Side-chain swaps in a minibinder against an integron gene cassette protein

The target, an integron gene cassette protein from Gammaproteobacteria: MELKQEFIQGVKKHLGSLDAVFDSELEQVIKKIYPDTVRFFLFEYDSPVFSEEFSVSIWPTDIKGHVVGDGHWFLEGKAVVVPPEIYEAEKYSEIEPWETASELLEEWLIAKWAGISKVQRTRPAYIGHHDSFFKRELLSGKQVNWDEILERVNG

The starting 63-residue binder: GVEEVVELARAELEAAVEAGVPLTAFVVRRVEKKLAGLLPVEEYPEFYELVDEVAEELRRRQQ

This is the structural model for those sequences.
């Protein structure tokens, strides 16, 4: 419990240090003019969550779940979630640091999405690990699966 | 099925290695997103996992 809270605070501090740069990048990506075939945005984070090569990406997606055009890798593809000095700490190995960090990333992005103006939020957005059938809707924070996403964007 | 599309992905990743292109996360994910369009969304998690495994195998062979 105490170790987990220490880890959580370390991750939150790191994510908070990225706010200005990430917010600027997110605004630029959302402002782009996308073809009408783009029905939603899928934010993905990769495995391992702690890798410096894997970061958060956004994929414009059509009503069948197919990517339209190309995606965008935030921070030039550098790791967003956890710096090495946090996840390499042996003391955190017993608290499931990758699951905890993933949840914190999701909450961080949910808050950022809520901060985008309604005029710019013309499409729904979801986040999840790229290997996961389950995602979370950024506006509500609610868990959904691929079938539910496609049903919503087609209805 | 998934196995057939995974083999298409393997071929593209092997060609990239032969051309001297490092198998970064960017390269692998673009191959995955390109080929996932051949599959229903229900198969995406399995497909991505299998292609990631192929990529890791190929990376280890380069070391």
């Amino acid at each position: 419990m105490e170790l987990k809270q220490e880890f959580i605070q370390g991750v939150k501090k790191h994510l908070g240090s990225l706010d200005a740069v990430f917010d600027s990048e997110l605004e630029q990506v959302i402002k782009k003019i996308y073809p009408d075939t783009v029905r939603f945005f899928l934010f993905e984070y990769d495995s391992p969550v702690f890798s410096e090569e894997f970061s958060v990406s956004i994929w414009p997606t059509d009503i069948k779940g197919h990517v339209v055009g190309d995606g965008h890798w935030f921070l030039e593809g550098k790791a967003v979630v956890v710096p090495p000095e946090i996840y390499e700490a042996e003391k955190y190995s017993e608290i499931e640091p990758w699951e905890t960090a993933s949840e914190l990333l999701e909450e961080w992005l949910i808050a950022k999405w809520a901060g985008i103006s309604k005029v710019q939020r013309t499409r729904p957005a979801y986040i999840g690990h790229h290997d996961s059938f389950f995602k979370r809707e950024l506006l509500s924070g609610k868990q959904v699966n691929w079938d539910e996403i496609l049903e919503r964007v087609n209805g | 099925g998934v196995e057939e599309v995974v083999e298409l992905a393997r071929a593209e990743l092997e060609a990239a290695v032969e051309a001297g292109v490092p198998l970064t996360a960017f390269v692998v994910r673009r191959v995955e997103k390109k080929l996932a369009g051949l599959l229903p969304v229900e198969e995406y998690p399995e497909f991505y996992e299998l292609v990631d495994e192929v990529a890791e195998e190929l990376r280890r062979r380069q070391q």

The binder meets the target with its second and third helices. Helix 2 lies against the target's Trp59 and Trp73, with Arg29, Arg30 and Lys33 forming salt bridges to target Asp46, Asp70 and Glu44, respectively. Helix 3 reaches the target's Gly65, the loop from His130 to Phe133, and the helical Trp146 and Leu150.

All structures and changes in binding are computed predictions, and none was checked by experiment. Each mutant is compared with the parent, the best design up to that point.

The mutant P45E+D52L is less likely to bind, by the model, and has no reliable pose. Pro45 sat against target Asp131, Ser132 and Phe133, while Asp52 hydrogen-bonded to target His130. A new carboxylate near Asp131 or the loss of that bond could be responsible.

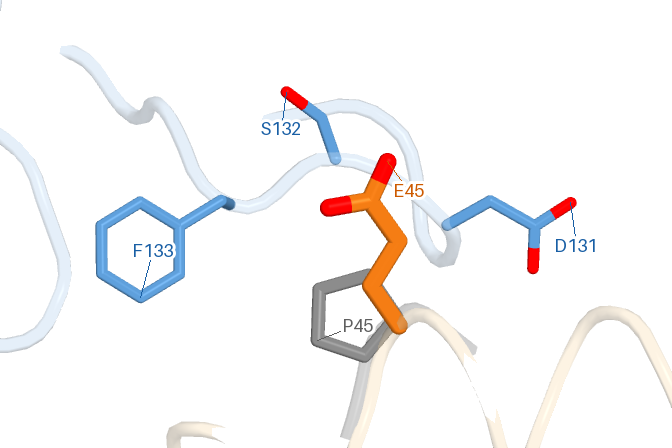
P45E beside Asp131, Ser132 and Phe133, with the old side chain gray, the new one orange and target residues blue. The close-ups each come from a single predicted structure, whose polar contacts are dashed; the discussion ignores those that don't recur across predictions.

For F26K the predicted effect is positive, and it becomes the parent. The phenylalanine lay on target Trp73 and Gly77, and the lysine keeps only Trp73. A positive charge may suit this acidic neighborhood, although no new salt bridge appears.

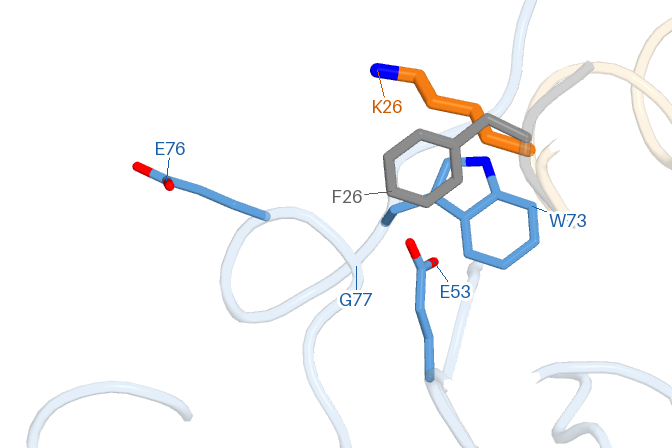
F26K with target Glu53, Trp73, Glu76 and Gly77.

P45F has a negative predicted effect. Where the parent's proline touches only target Phe133, the ring also reaches Asp131, Ser132 and Trp146. However, the binder's Gly37 loses its backbone hydrogen bond to target His66, so the extra packing may come at the cost of fit elsewhere.

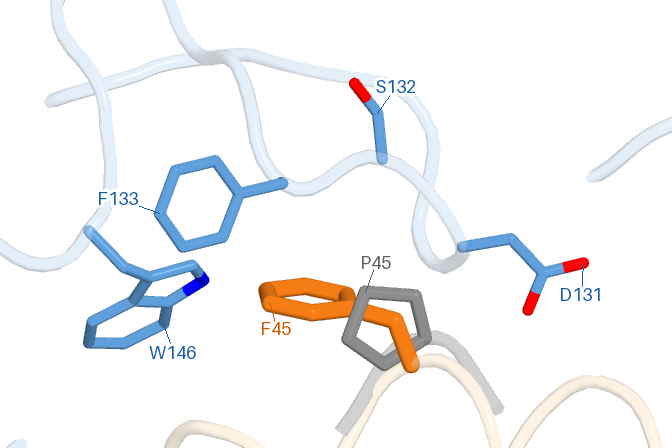
P45F with target Asp131, Ser132, Phe133 and Trp146.

R29P+V41H is far less likely to bind, by the model, and cannot be placed with confidence. It removes the arginine's bonds to target Asp46 and His130, and puts a polar ring where valine met target Trp146 and Leu150. Proline may also distort helix 2.

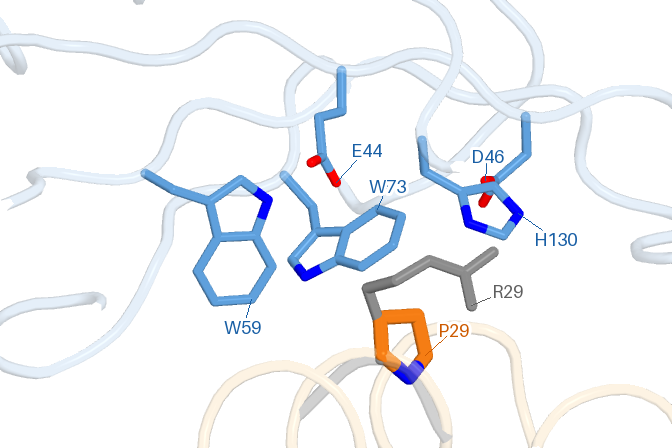
R29P, overlaid on the parent's pose, with target Glu44, Asp46, Trp59, Trp73 and His130.

With A25M+V41L the predicted effect is strongly negative, and no dependable pose emerges. Ala25 only grazed the target, whereas Val41 rested on its Trp146 and Leu150. Both swaps add hydrophobic bulk, and either might fit poorly.

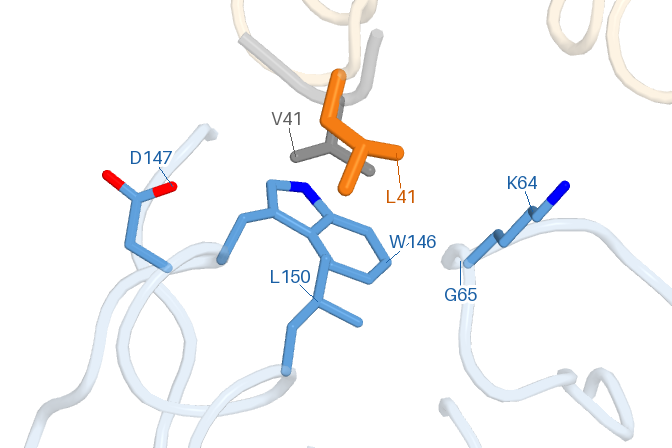
V41L with target Lys64, Gly65, Trp146, Asp147 and Leu150.

A25L+G37N is more likely to bind, by the model, and both swaps carry forward. Leucine packs against target Asp46, Phe50 and Trp73, filling space that alanine left open. Asparagine keeps the backbone bond to target His66, leans on that residue and adds a hydrogen bond to the backbone of Val67. Either gain could account for the result.

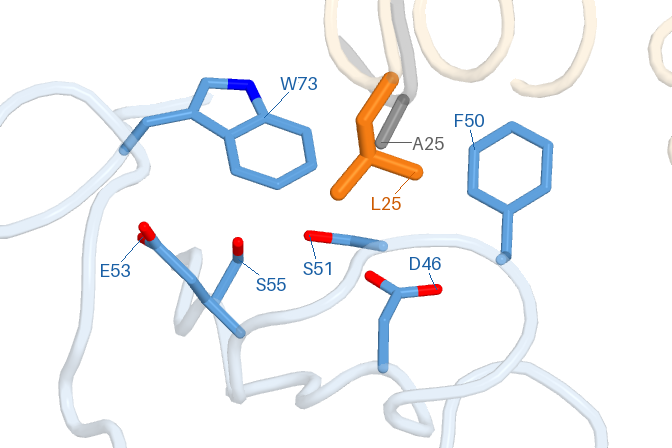
A25L with target Asp46, Phe50, Ser51, Glu53, Ser55 and Trp73.

The predicted effect of R30S+V41I is negative. Serine gives up the salt bridge to target Asp70. Isoleucine retains valine's target partners, Gly65, Trp146 and Leu150, but the binder's Tyr44 comes off Trp146 and Asn37 loses its backbone bond to His66. The lost charge and the added bulk are both plausible causes.

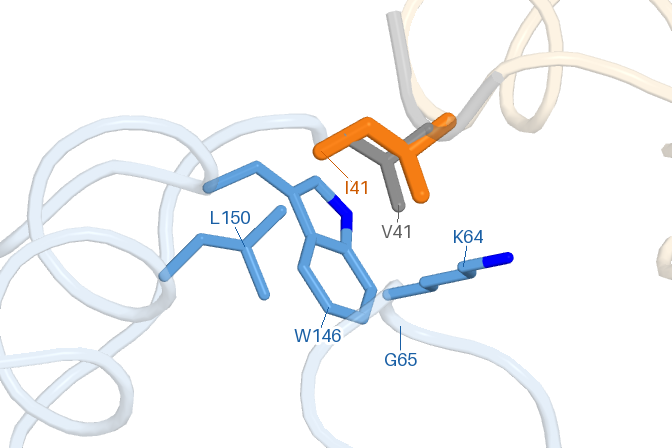
V41I with target Lys64, Gly65, Trp146 and Leu150.

Y44F+P45Y has a positive predicted effect and takes over as parent. Phe44 forfeits the hydrogen bond to the backbone of target Gly65, but stays on Gly65 and Trp146 and adds His66. Tyr45 covers target Asp131 as well as Phe133, and the binder's Leu39 gains a backbone bond to His66. Since a ring at 45 alone fared worse earlier, the benefit may come from position 44 or from the combination.

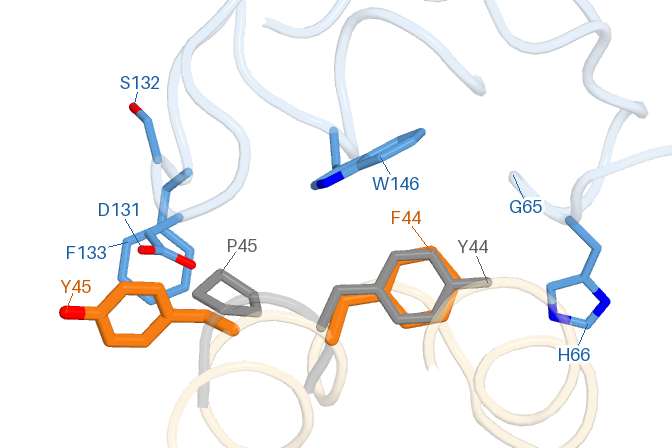
Y44F+P45Y with target Gly65, His66, Asp131, Ser132, Phe133 and Trp146.

By the model, R29K+V41N is much less likely to bind. Lysine keeps the bridge to target Asp46 and adds one to Glu44, though it drops the hydrogen bond to His130. Asparagine holds only target Leu150, leaving Gly65 and Trp146, and binder Arg30 and Asn37 each lose a bond. A polar group on that hydrophobic patch is a likely liability, but it is not tested alone.

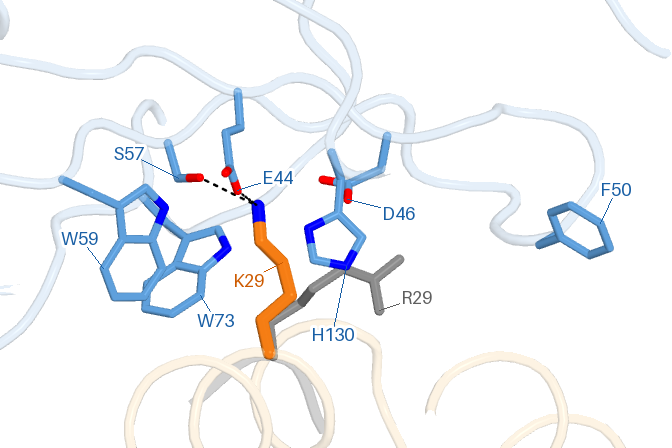
R29K with target Glu44, Asp46, Phe50, Ser57, Trp59, Trp73 and His130.

For L25I+R29T the predicted effect is about neutral, so the parent stays. Isoleucine touches target Asp46 as leucine did. Threonine packs on target Trp59 and Trp73 but makes neither of arginine's bonds to Asp46 and His130. Those bonds therefore seem dispensable, at least in this pairing.

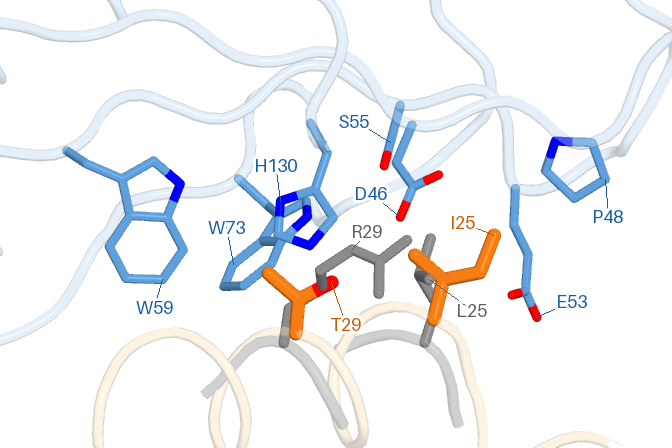
L25I+R29T with target Asp46, Pro48, Glu53, Ser55, Trp59, Trp73 and His130.

K33F+Y48A has a large negative predicted effect and an uncertain pose. Lys33 paired with target Glu44 while its carbon chain lay on Trp59 and Val67, and phenylalanine cannot supply the charge. Alanine also removes the binder ring that rested on target His130.

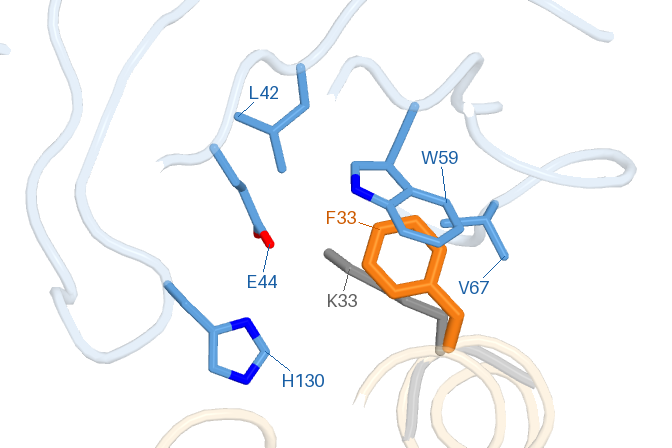
K33F, overlaid on the parent's pose, with target Leu42, Glu44, Trp59, Val67 and His130.

R30Q+L39V is far less likely to bind, by the model. Glutamine trades the salt bridge with target Asp70 for a hydrogen bond and touches Trp59. Val39 loses the backbone bond to target His66, and binder Phe44 leaves Gly65 and His66. The branched valine may reshape the binder's loop, though the lost charge could matter too.

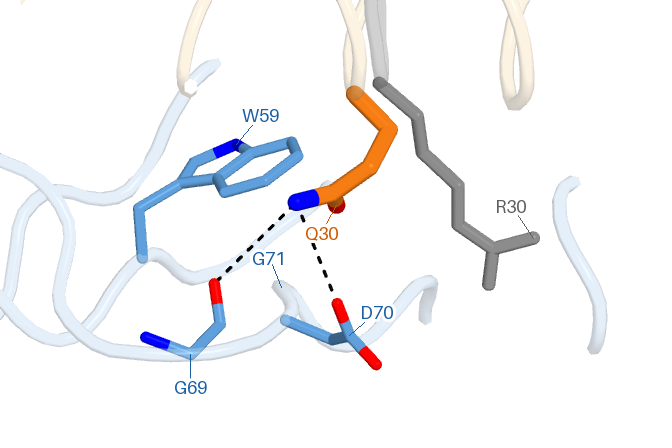
R30Q with target Trp59, Gly69, Asp70 and Gly71.

E56L leaves the binder about as likely to bind, by the model, and is not kept. The glutamate had no lasting contact, while leucine reaches target Phe50, as do binder Leu25 and Val28. The contacts do not explain why this brings no gain.

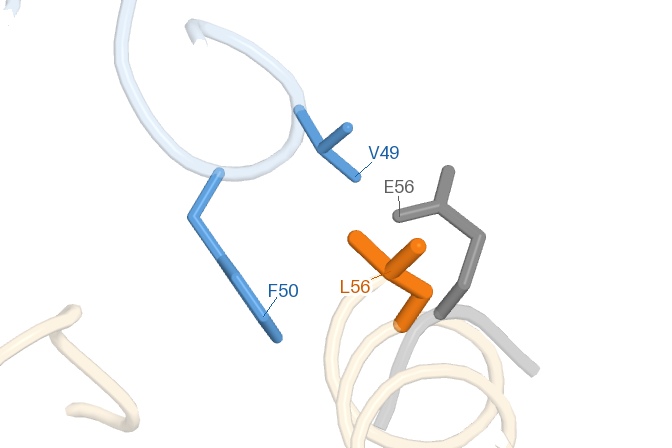
E56L with target Val49 and Phe50.

The predicted effect of A36L+F44Q is strongly negative. Ala36 brushed target His66 and Phe44 packed on Gly65, His66 and Trp146, but neither replacement makes a stable contact. Binder Asn37 and Leu39 lose their backbone bonds to His66, and Glu32 its bond to target His130.

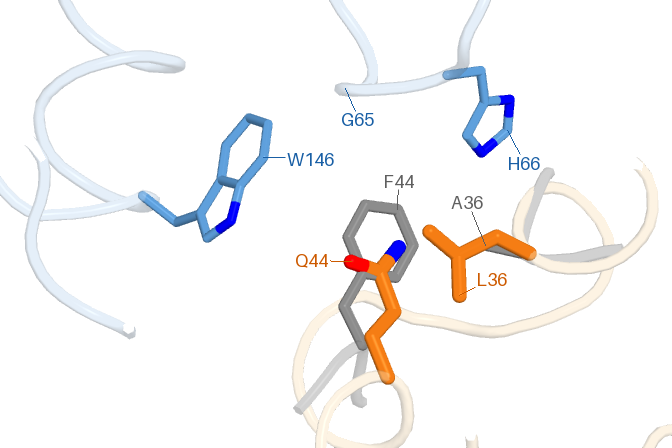
A36L+F44Q with target Gly65, His66 and Trp146.

F44H is also much less likely to bind, by the model. Histidine only skims target Gly65, the same two backbone bonds to His66 disappear, and binder Val41 leaves target Leu150. This single swap suggests that a larger, more hydrophobic ring at 44 holds the surrounding contacts in place.

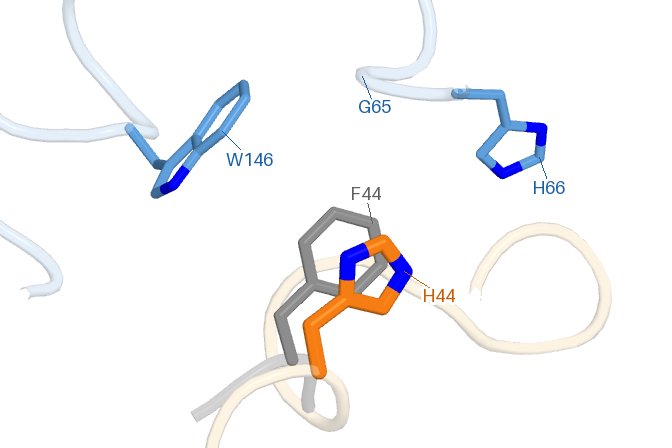
F44H with target Gly65, His66 and Trp146.

For K33E+D52A the predicted effect is large and negative, with no trustworthy pose. Alanine removes a like charge near target Asp131, which in principle should help. Glutamate, however, turns the bridge with target Glu44 into a likely repulsion, making it the stronger suspect.

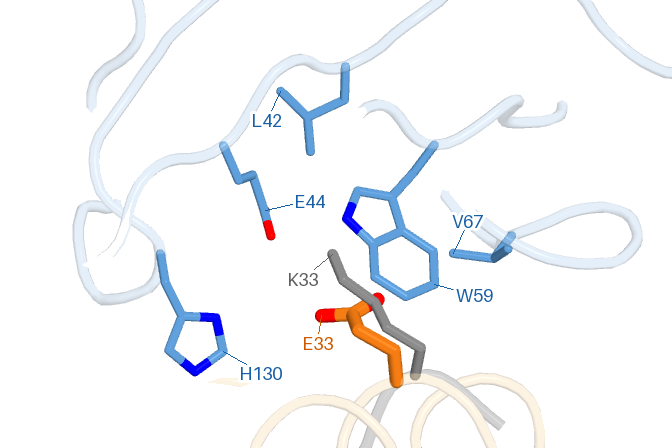
K33E, overlaid on the parent's pose, with target Leu42, Glu44, Trp59, Val67 and His130.

Y45L+V51F is more likely to bind, by the model, and is kept. Leucine holds target Asp131 and Phe133 and adds Ser132. Position 51 has no steady target contact before or after, yet binder Leu25 now reaches target Pro48 and Phe50, and binder Arg59 meets Phe50. A better fit at 45 or repacking within the binder could explain the gain.

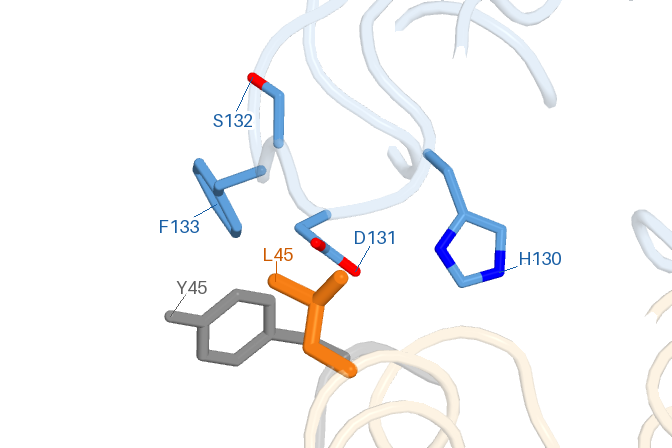
Y45L with target His130, Asp131, Ser132 and Phe133.

This mutant is the best of the run. It carries A25L+F26K+G37N+Y44F+P45L+V51F, has a confidently modelled interface and is far more likely to bind than the starting design, by the model.

The final sequence: GVEEVVELARAELEAAVEAGVPLTLKVVRRVEKKLANLLPVEEFLEFYELFDEVAEELRRRQQ

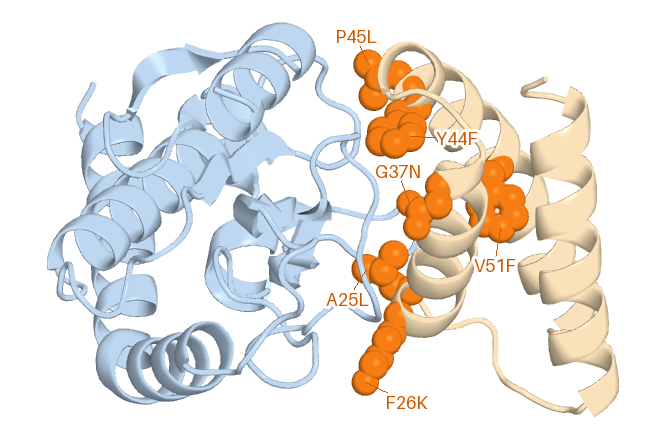
The final complex, with the target pale blue, the binder pale orange and side chains changed from the start as orange spheres.

The predictions favor a binder with a hydrophobic helix 3 and a positively charged helix 2. On helix 3, they favor phenylalanine at 44 against target Gly65, His66 and Trp146, and disfavor histidine or glutamine there. Valine at 41 suits target Trp146 and Leu150: every replacement fared worse, though always alongside another swap. At 45, leucine against target Asp131 to Phe133 is part of the best combination, while aromatic rings give mixed results.

On helix 2, the predictions favor lysine at 26 over phenylalanine, leucine or isoleucine at 25, and lysine at 33 facing target Glu44, where an acidic or aromatic residue looks risky. Arg29 bridges to target Asp46 but appears replaceable, though proline is best avoided. Both mutants lacking Arg30 fared worse, although its salt bridge is absent from the final model. Between the helices, Asn37 and Leu39 make backbone hydrogen bonds to target His66, and the predictions consistently go against mutants that break either one.